Mutations at the interface of a nanobody and a plant kinase regulatory subunit

The target is the cyclin-dependent kinases regulatory subunit from Mesangiospermae.

Target sequence: MGQIKYSEKYFNDTYEYRILVLPPEVAKLLPKNRLLSENEWRAIGVQQSRGSVHYAIHHLETHIMLFRRRINYQQQ

Starting nanobody, numbered sequentially along the chain: EVQLVESGGGLVQPGGSLRLSCAASGFNILNLLEIGWVRRAPGKGEELVAYSLVLLGVTWYADSVKGRFTISADISKNTAYLQMNSLRVEDTAVYYCARRDPFTSRGKYYDYWGQGTLVTVSS

All structures and outcomes here come from comparing computed predictions, and none is measured.

The first mutation, Phe103 to Thr in the binder's CDR3, appears detrimental to predicted binding. The phenylalanine ring lies against Lys5, Tyr6, Ser7, Ile19 and Val21 of the target, whereas the mutant cannot be placed on the target with confidence. A small, polar threonine probably cannot cover so broad a patch. The starting design remains the baseline.

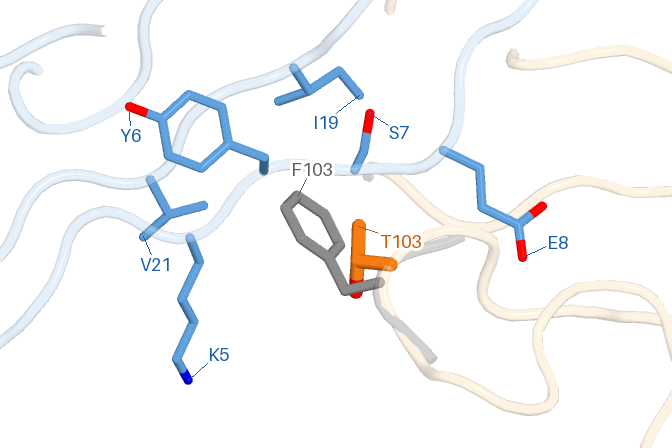
Phe103 to Thr, laid onto the earlier pose, with the old side chain gray, the new one orange, and target Lys5, Tyr6, Ser7, Glu8, Ile19 and Val21 blue. Only one of the repeated predictions is pictured each time, with dashes for its possible hydrogen bonds; a bond that most other predictions lack is treated as absent in the text.

For the Arg100 to Tyr mutant, also in CDR3, the predicted strength of binding shrinks. Arginine forms a salt bridge with target Glu8, and with tyrosine no reliable binding mode emerges. Tyrosine can donate a hydrogen bond but has no positive charge to offer the carboxylate, which may explain the loss. Arg100 stays.

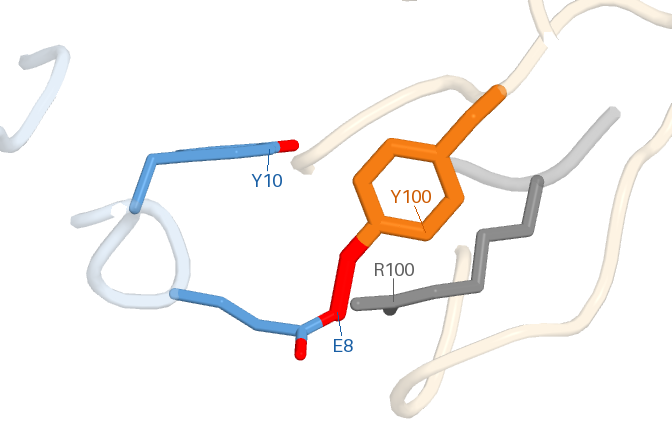
Arg100 to Tyr, with target Glu8 and Tyr10.

For this binder, Leu32 to Tyr in CDR1 is predicted to help binding. Both side chains rest on target Ile19 and Ile64. Elsewhere, binder Leu55 gains contact with target Leu66, and binder Glu34 loses its packing against target Tyr10. The larger ring may cover the isoleucines more fully or shift the neighboring loops slightly. This mutant becomes the baseline.

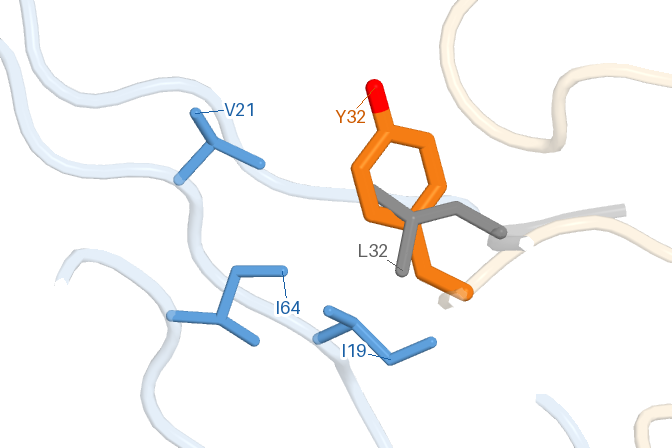
Leu32 to Tyr, with target Ile19, Val21 and Ile64.

Together, Arg100 to Thr, Ser105 to Leu and Arg106 to Met appear strongly detrimental to modelled binding. In the baseline, Arg100 pairs with target Glu8 and also hydrogen-bonds to target Tyr10, while the other two CDR3 residues have no consistent partner. The mutant gives no dependable complex. Loss of Arg100 is the likeliest cause, although the three effects cannot be separated, and none of the mutations is kept.

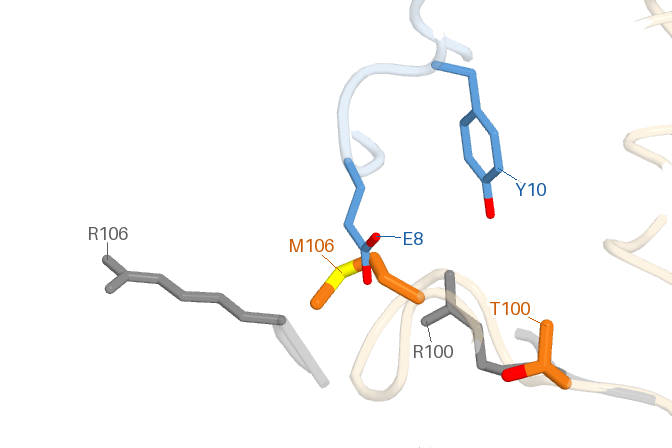
Arg100 to Thr and Arg106 to Met, laid onto the earlier pose, with target Glu8 and Tyr10.

For the Thr104 to Ile mutant, the computed strength of binding persists at about the same level. This CDR3 threonine makes no lasting contact, and isoleucine only grazes target Glu8. Extra hydrocarbon presumably earns little when it meets only the edge of a charged residue. The baseline keeps threonine.

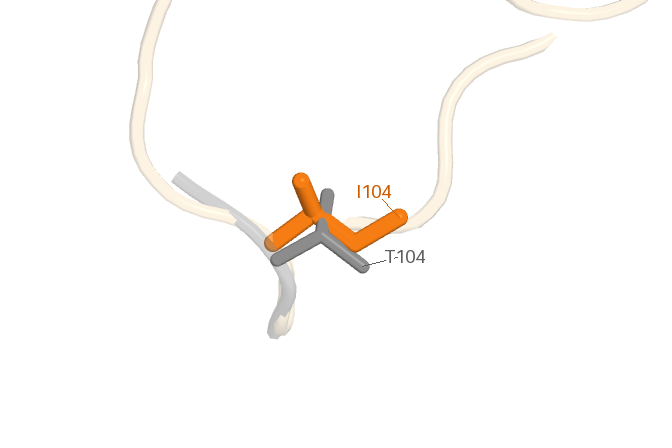
Thr104 to Ile, with no target residue near enough to be drawn.

Arg100 to Leu is expected to hinder binding severely. Leucine can form neither the salt bridge to target Glu8 nor the hydrogen bond to target Tyr10, and the nanobody's placement becomes uncertain. Changing this position alone is thus enough for a large loss, which suggests that an aliphatic chain cannot stand in for the guanidinium group. Arginine is retained.

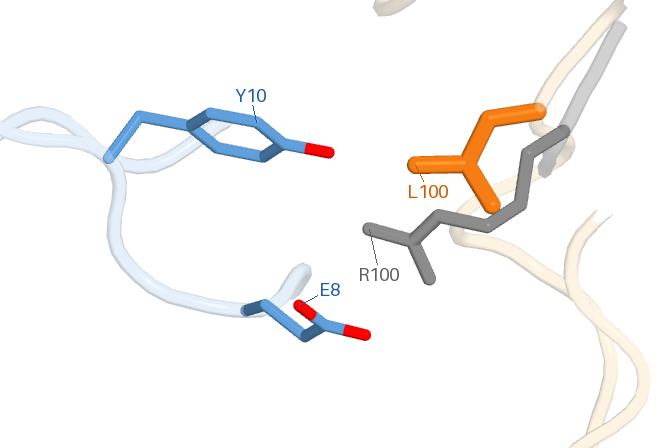
Arg100 to Leu, laid onto the earlier pose, with target Glu8 and Tyr10.

Leu53 to Gly in CDR2 appears highly detrimental to predicted binding. Leucine sits against target Tyr10 and Ile19, and without it no convincing complex forms in the model. Glycine probably leaves a gap over these residues and may also make the backbone more flexible. The mutation is dropped.

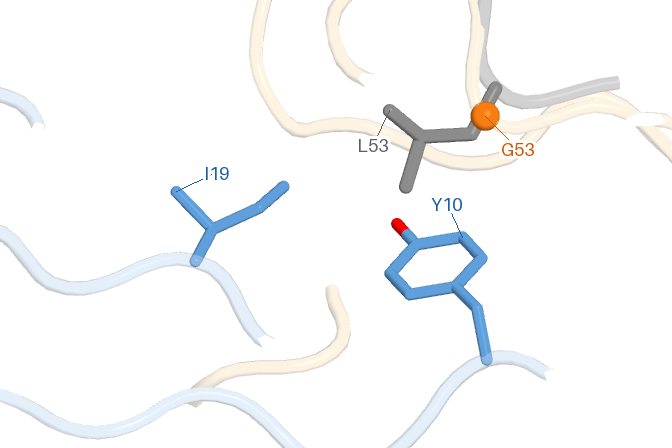
Leu53 to Gly, with target Tyr10 and Ile19.

For the Tyr51 to Ala mutant, the modelled strength of binding shrinks. The CDR2 tyrosine leans on target Tyr10, while alanine keeps no regular contact with the target. A methyl group seems too short to replace the packing between the aromatic side chains. Tyr51 stays in the baseline.

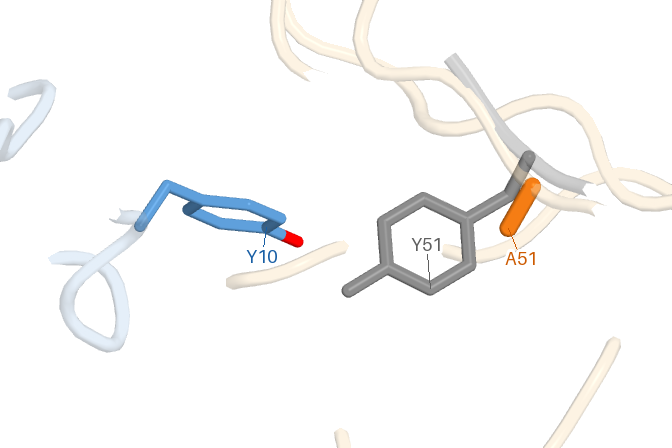
Tyr51 to Ala, with target Tyr10.

For this binder, Arg100 to His is predicted to hinder binding greatly. Arginine's links to target Glu8 and Tyr10 give way to an ill-defined complex. Histidine is polar, but it is shorter and mostly uncharged at neutral pH, so the site seems to need reach and positive charge as well as hydrogen bonding. The baseline is unchanged.

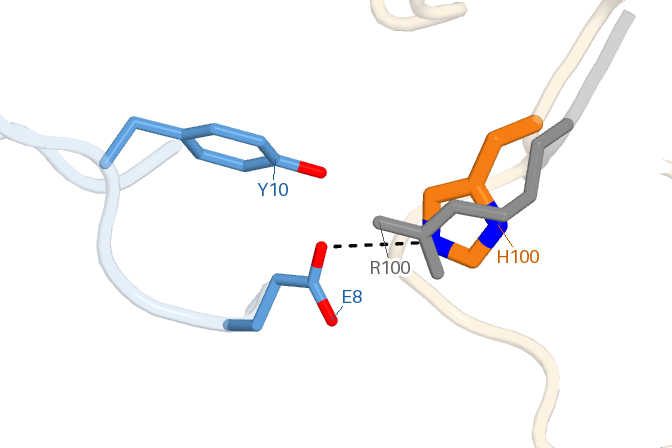
Arg100 to His, with target Glu8 and Tyr10.

Leu56 to Glu appears very detrimental to computed binding. This CDR2 leucine nestles among target Tyr10, Tyr17 and Ile19, and the mutant finds no trustworthy fit. Burying a carboxylate on that aromatic and aliphatic surface would probably strip it of water without supplying a counter-charge. Leucine is kept.

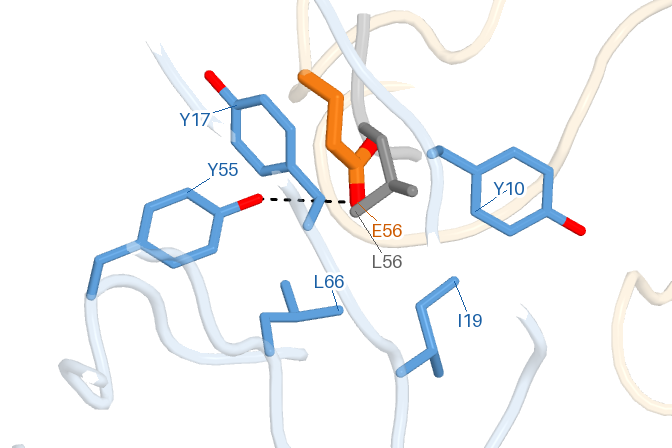
Leu56 to Glu, with target Tyr10, Tyr17, Ile19, Tyr55 and Leu66.

For the Leu30 to Gly mutant in CDR1, the predicted strength of binding holds roughly steady. Leucine only brushes target His58, and glycine has no stable contact. The same substitution is costly at binder position 53, so the value of a leucine evidently depends on how closely it meets the target. The mutation is not carried forward.

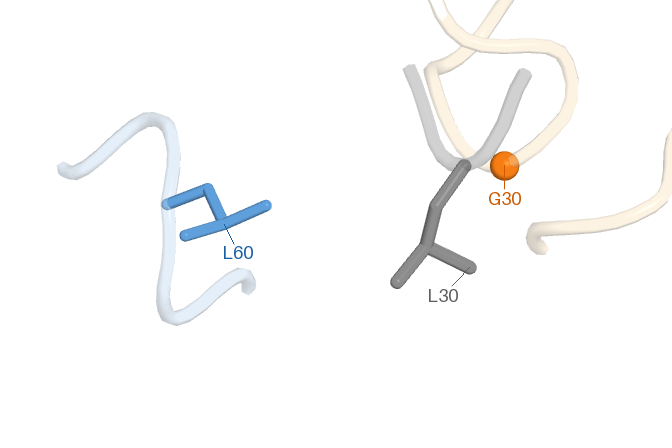
Leu30 to Gly, with target Leu60.

Asn31 to Asp, next along CDR1, is essentially binding-neutral in the model. Asparagine makes glancing contact with target His58 and Glu61, which aspartate does not sustain, while binder Glu34 regains its packing against target Tyr10. The new negative charge is probably tolerated because it lies at the margin of the interface. The baseline keeps asparagine.

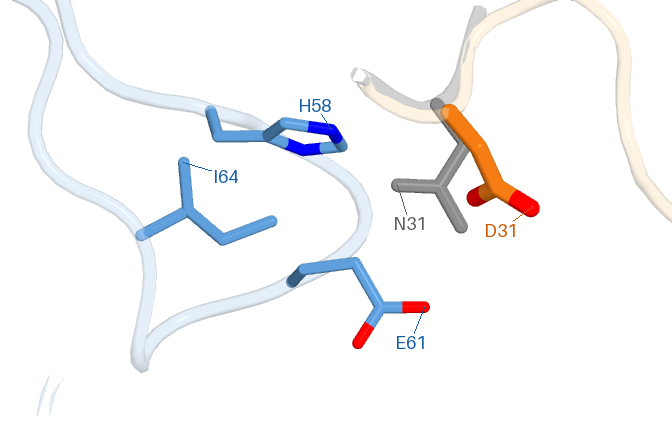
Asn31 to Asp, with target His58, Glu61 and Ile64.

The combination of Leu30 to Tyr, Leu53 to Val and Tyr109 to Glu appears beneficial to predicted binding. Tyr30 touches target His58 as lightly as leucine does. Val53 keeps the contact with target Tyr10 but gives up target Ile19, and position 109 in CDR3 has no regular partner before or after. These contacts do not explain the gain, and no single mutation can be credited. They do suggest that position 53 tolerates a shorter side chain that still reaches target Tyr10. All three mutations enter the baseline.

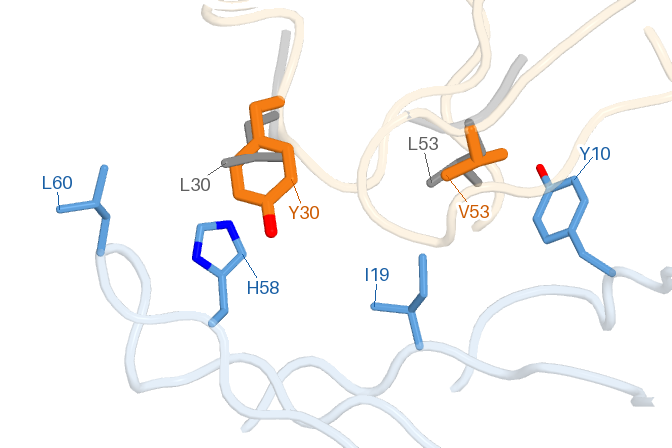
Leu53 to Val and Leu30 to Tyr, with target Tyr10, Ile19, His58 and Leu60.

For the mutant combining Val53 to Ile, Pro102 to Lys and Arg106 to His, the expected strength of binding falls sharply. In the baseline, Val53 and the CDR3 residue Pro102 both press against target Tyr10, and the proline's backbone hydrogen-bonds to that of target Glu8. Arg106 has no lasting contact. The mutant's position on the target is unresolved. Replacing the rigid proline may unsettle the backbone pairing, though the other mutations could contribute. All three are discarded.

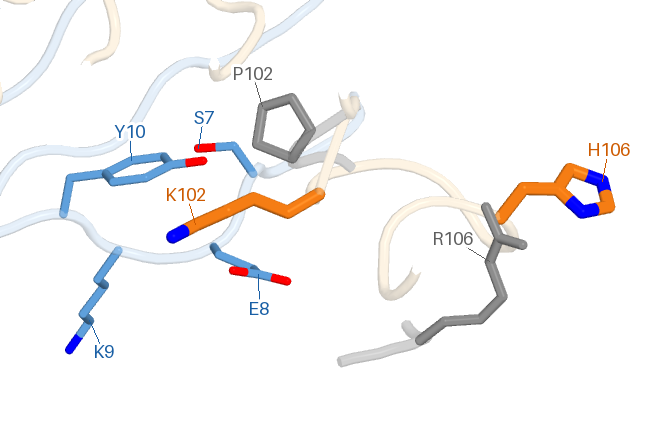
Pro102 to Lys and Arg106 to His, laid onto the earlier pose, with target Ser7, Glu8, Lys9 and Tyr10.

For this binder, Val58 to Leu, Thr59 to Met and Pro102 to Phe together are predicted to hinder binding severely. In CDR2, Val58 lies against target Tyr10 and Tyr17, while Thr59 has no consistent partner. No reliable complex is found for the mutant. Larger side chains at 58 and 102 might crowd target Tyr10, or the loss of proline might disturb the backbone bond to target Glu8, but neither effect is isolated. The baseline stands.

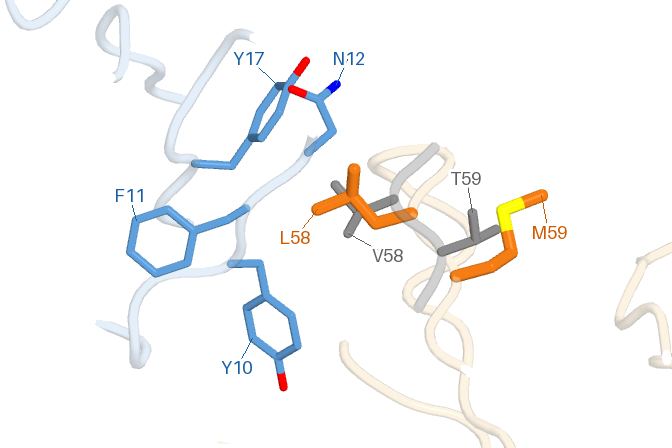
Val58 to Leu and Thr59 to Met, with target Tyr10, Phe11, Asn12 and Tyr17.

The set of Glu34 to His, Leu55 to Gln and Val58 to Leu appears strongly detrimental to modelled binding. Beforehand, Glu34 in CDR1 hydrogen-bonds to target Tyr10, Leu55 in CDR2 rests on target His58 and Leu66, and Val58 meets target Tyr10 and Tyr17. Afterwards, the binding mode is uncertain. A lost hydrogen bond, an amide in place of nonpolar packing, or added bulk could each matter. Val58 to Leu features in two large losses but is never tested alone. None of these mutations is kept.

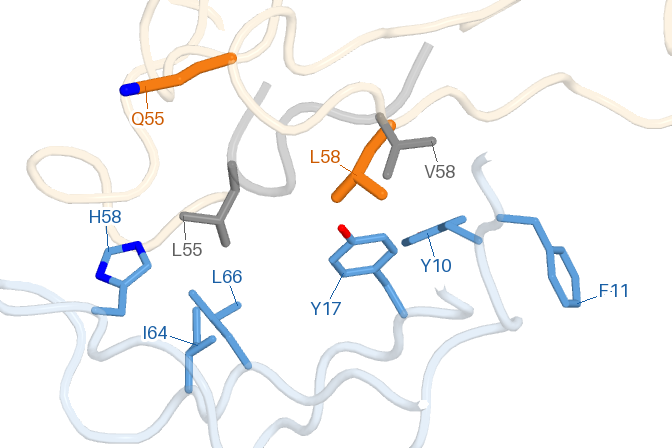
Val58 to Leu and Leu55 to Gln, with target Tyr10, Phe11, Tyr17, His58, Ile64 and Leu66.

For the Leu33 to Tyr mutant in CDR1, the predicted strength of binding grows. Neither side chain is in steady contact with the target, but binder Leu55 now also reaches target Ile19. The effect is presumably indirect, perhaps through a change in how CDR1 and CDR2 sit together. This mutant becomes the baseline.

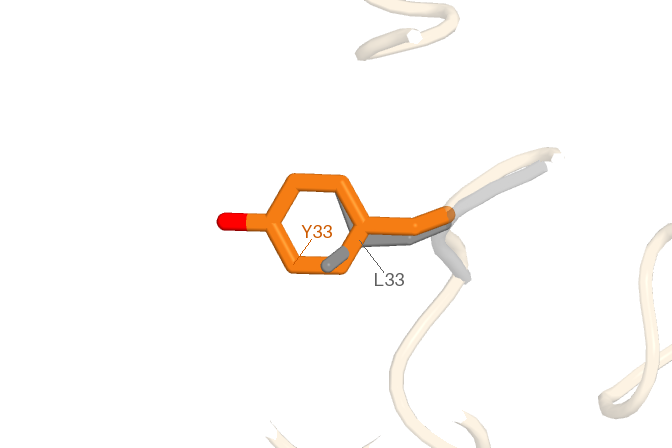
Leu33 to Tyr, with no target residue near enough to be drawn.

This last baseline is the best design overall, carrying Leu30 to Tyr, Leu32 to Tyr, Leu33 to Tyr, Leu53 to Val and Tyr109 to Glu. It is predicted to bind far better than the starting nanobody, although confidence in its modelled interface is only moderate.

Final sequence: EVQLVESGGGLVQPGGSLRLSCAASGFNIYNYYEIGWVRRAPGKGEELVAYSVVLLGVTWYADSVKGRFTISADISKNTAYLQMNSLRVEDTAVYYCARRDPFTSRGKEYDYWGQGTLVTVSS

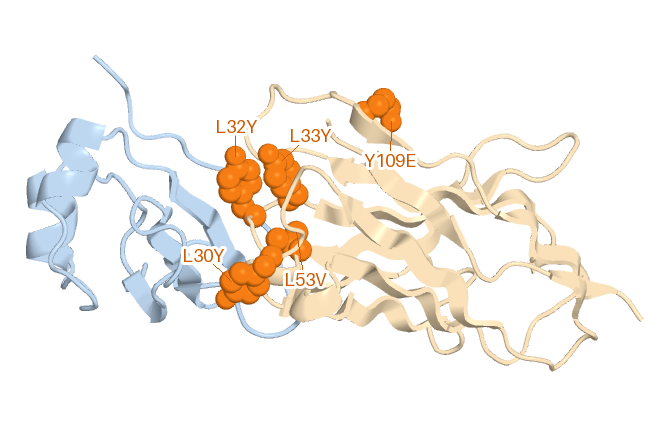
The whole final complex, with the target pale blue, the binder pale orange, and side chains that differ from the start as orange spheres.

The predictions favor a binder that covers the target's Tyr10, Tyr17, Ile19, Val21, Ile64 and Leu66 with aromatic and aliphatic side chains. On the binder, this means a large ring at Phe103, tyrosine in preference to leucine at 32, and nonpolar packing from Leu55 and Leu56. Target Tyr10 is the hub, surrounded by binder Tyr51, Val53, Leu56, Val58 and Pro102 and hydrogen-bonded by Glu34. Beside it, target Glu8 calls for a long, positively charged partner, supplied by Arg100, and pairs with the backbone of Pro102. Tyrosine is also favored at binder position 33, apparently in a supporting role. The case for Glu34, Leu55, Val58 and Pro102 rests only on contacts and combined mutations, as does that for Tyr30, which lies against target His58 in the final model.

The predictions disfavor replacing binder Arg100 with an uncharged residue, cutting Phe103 or Tyr51 down to a small side chain, removing the side chain at 53, and placing a negative charge at 56. The single mutations tried at the peripheral positions 30, 31 and 104 change little, so these appear to be the more forgiving places to vary.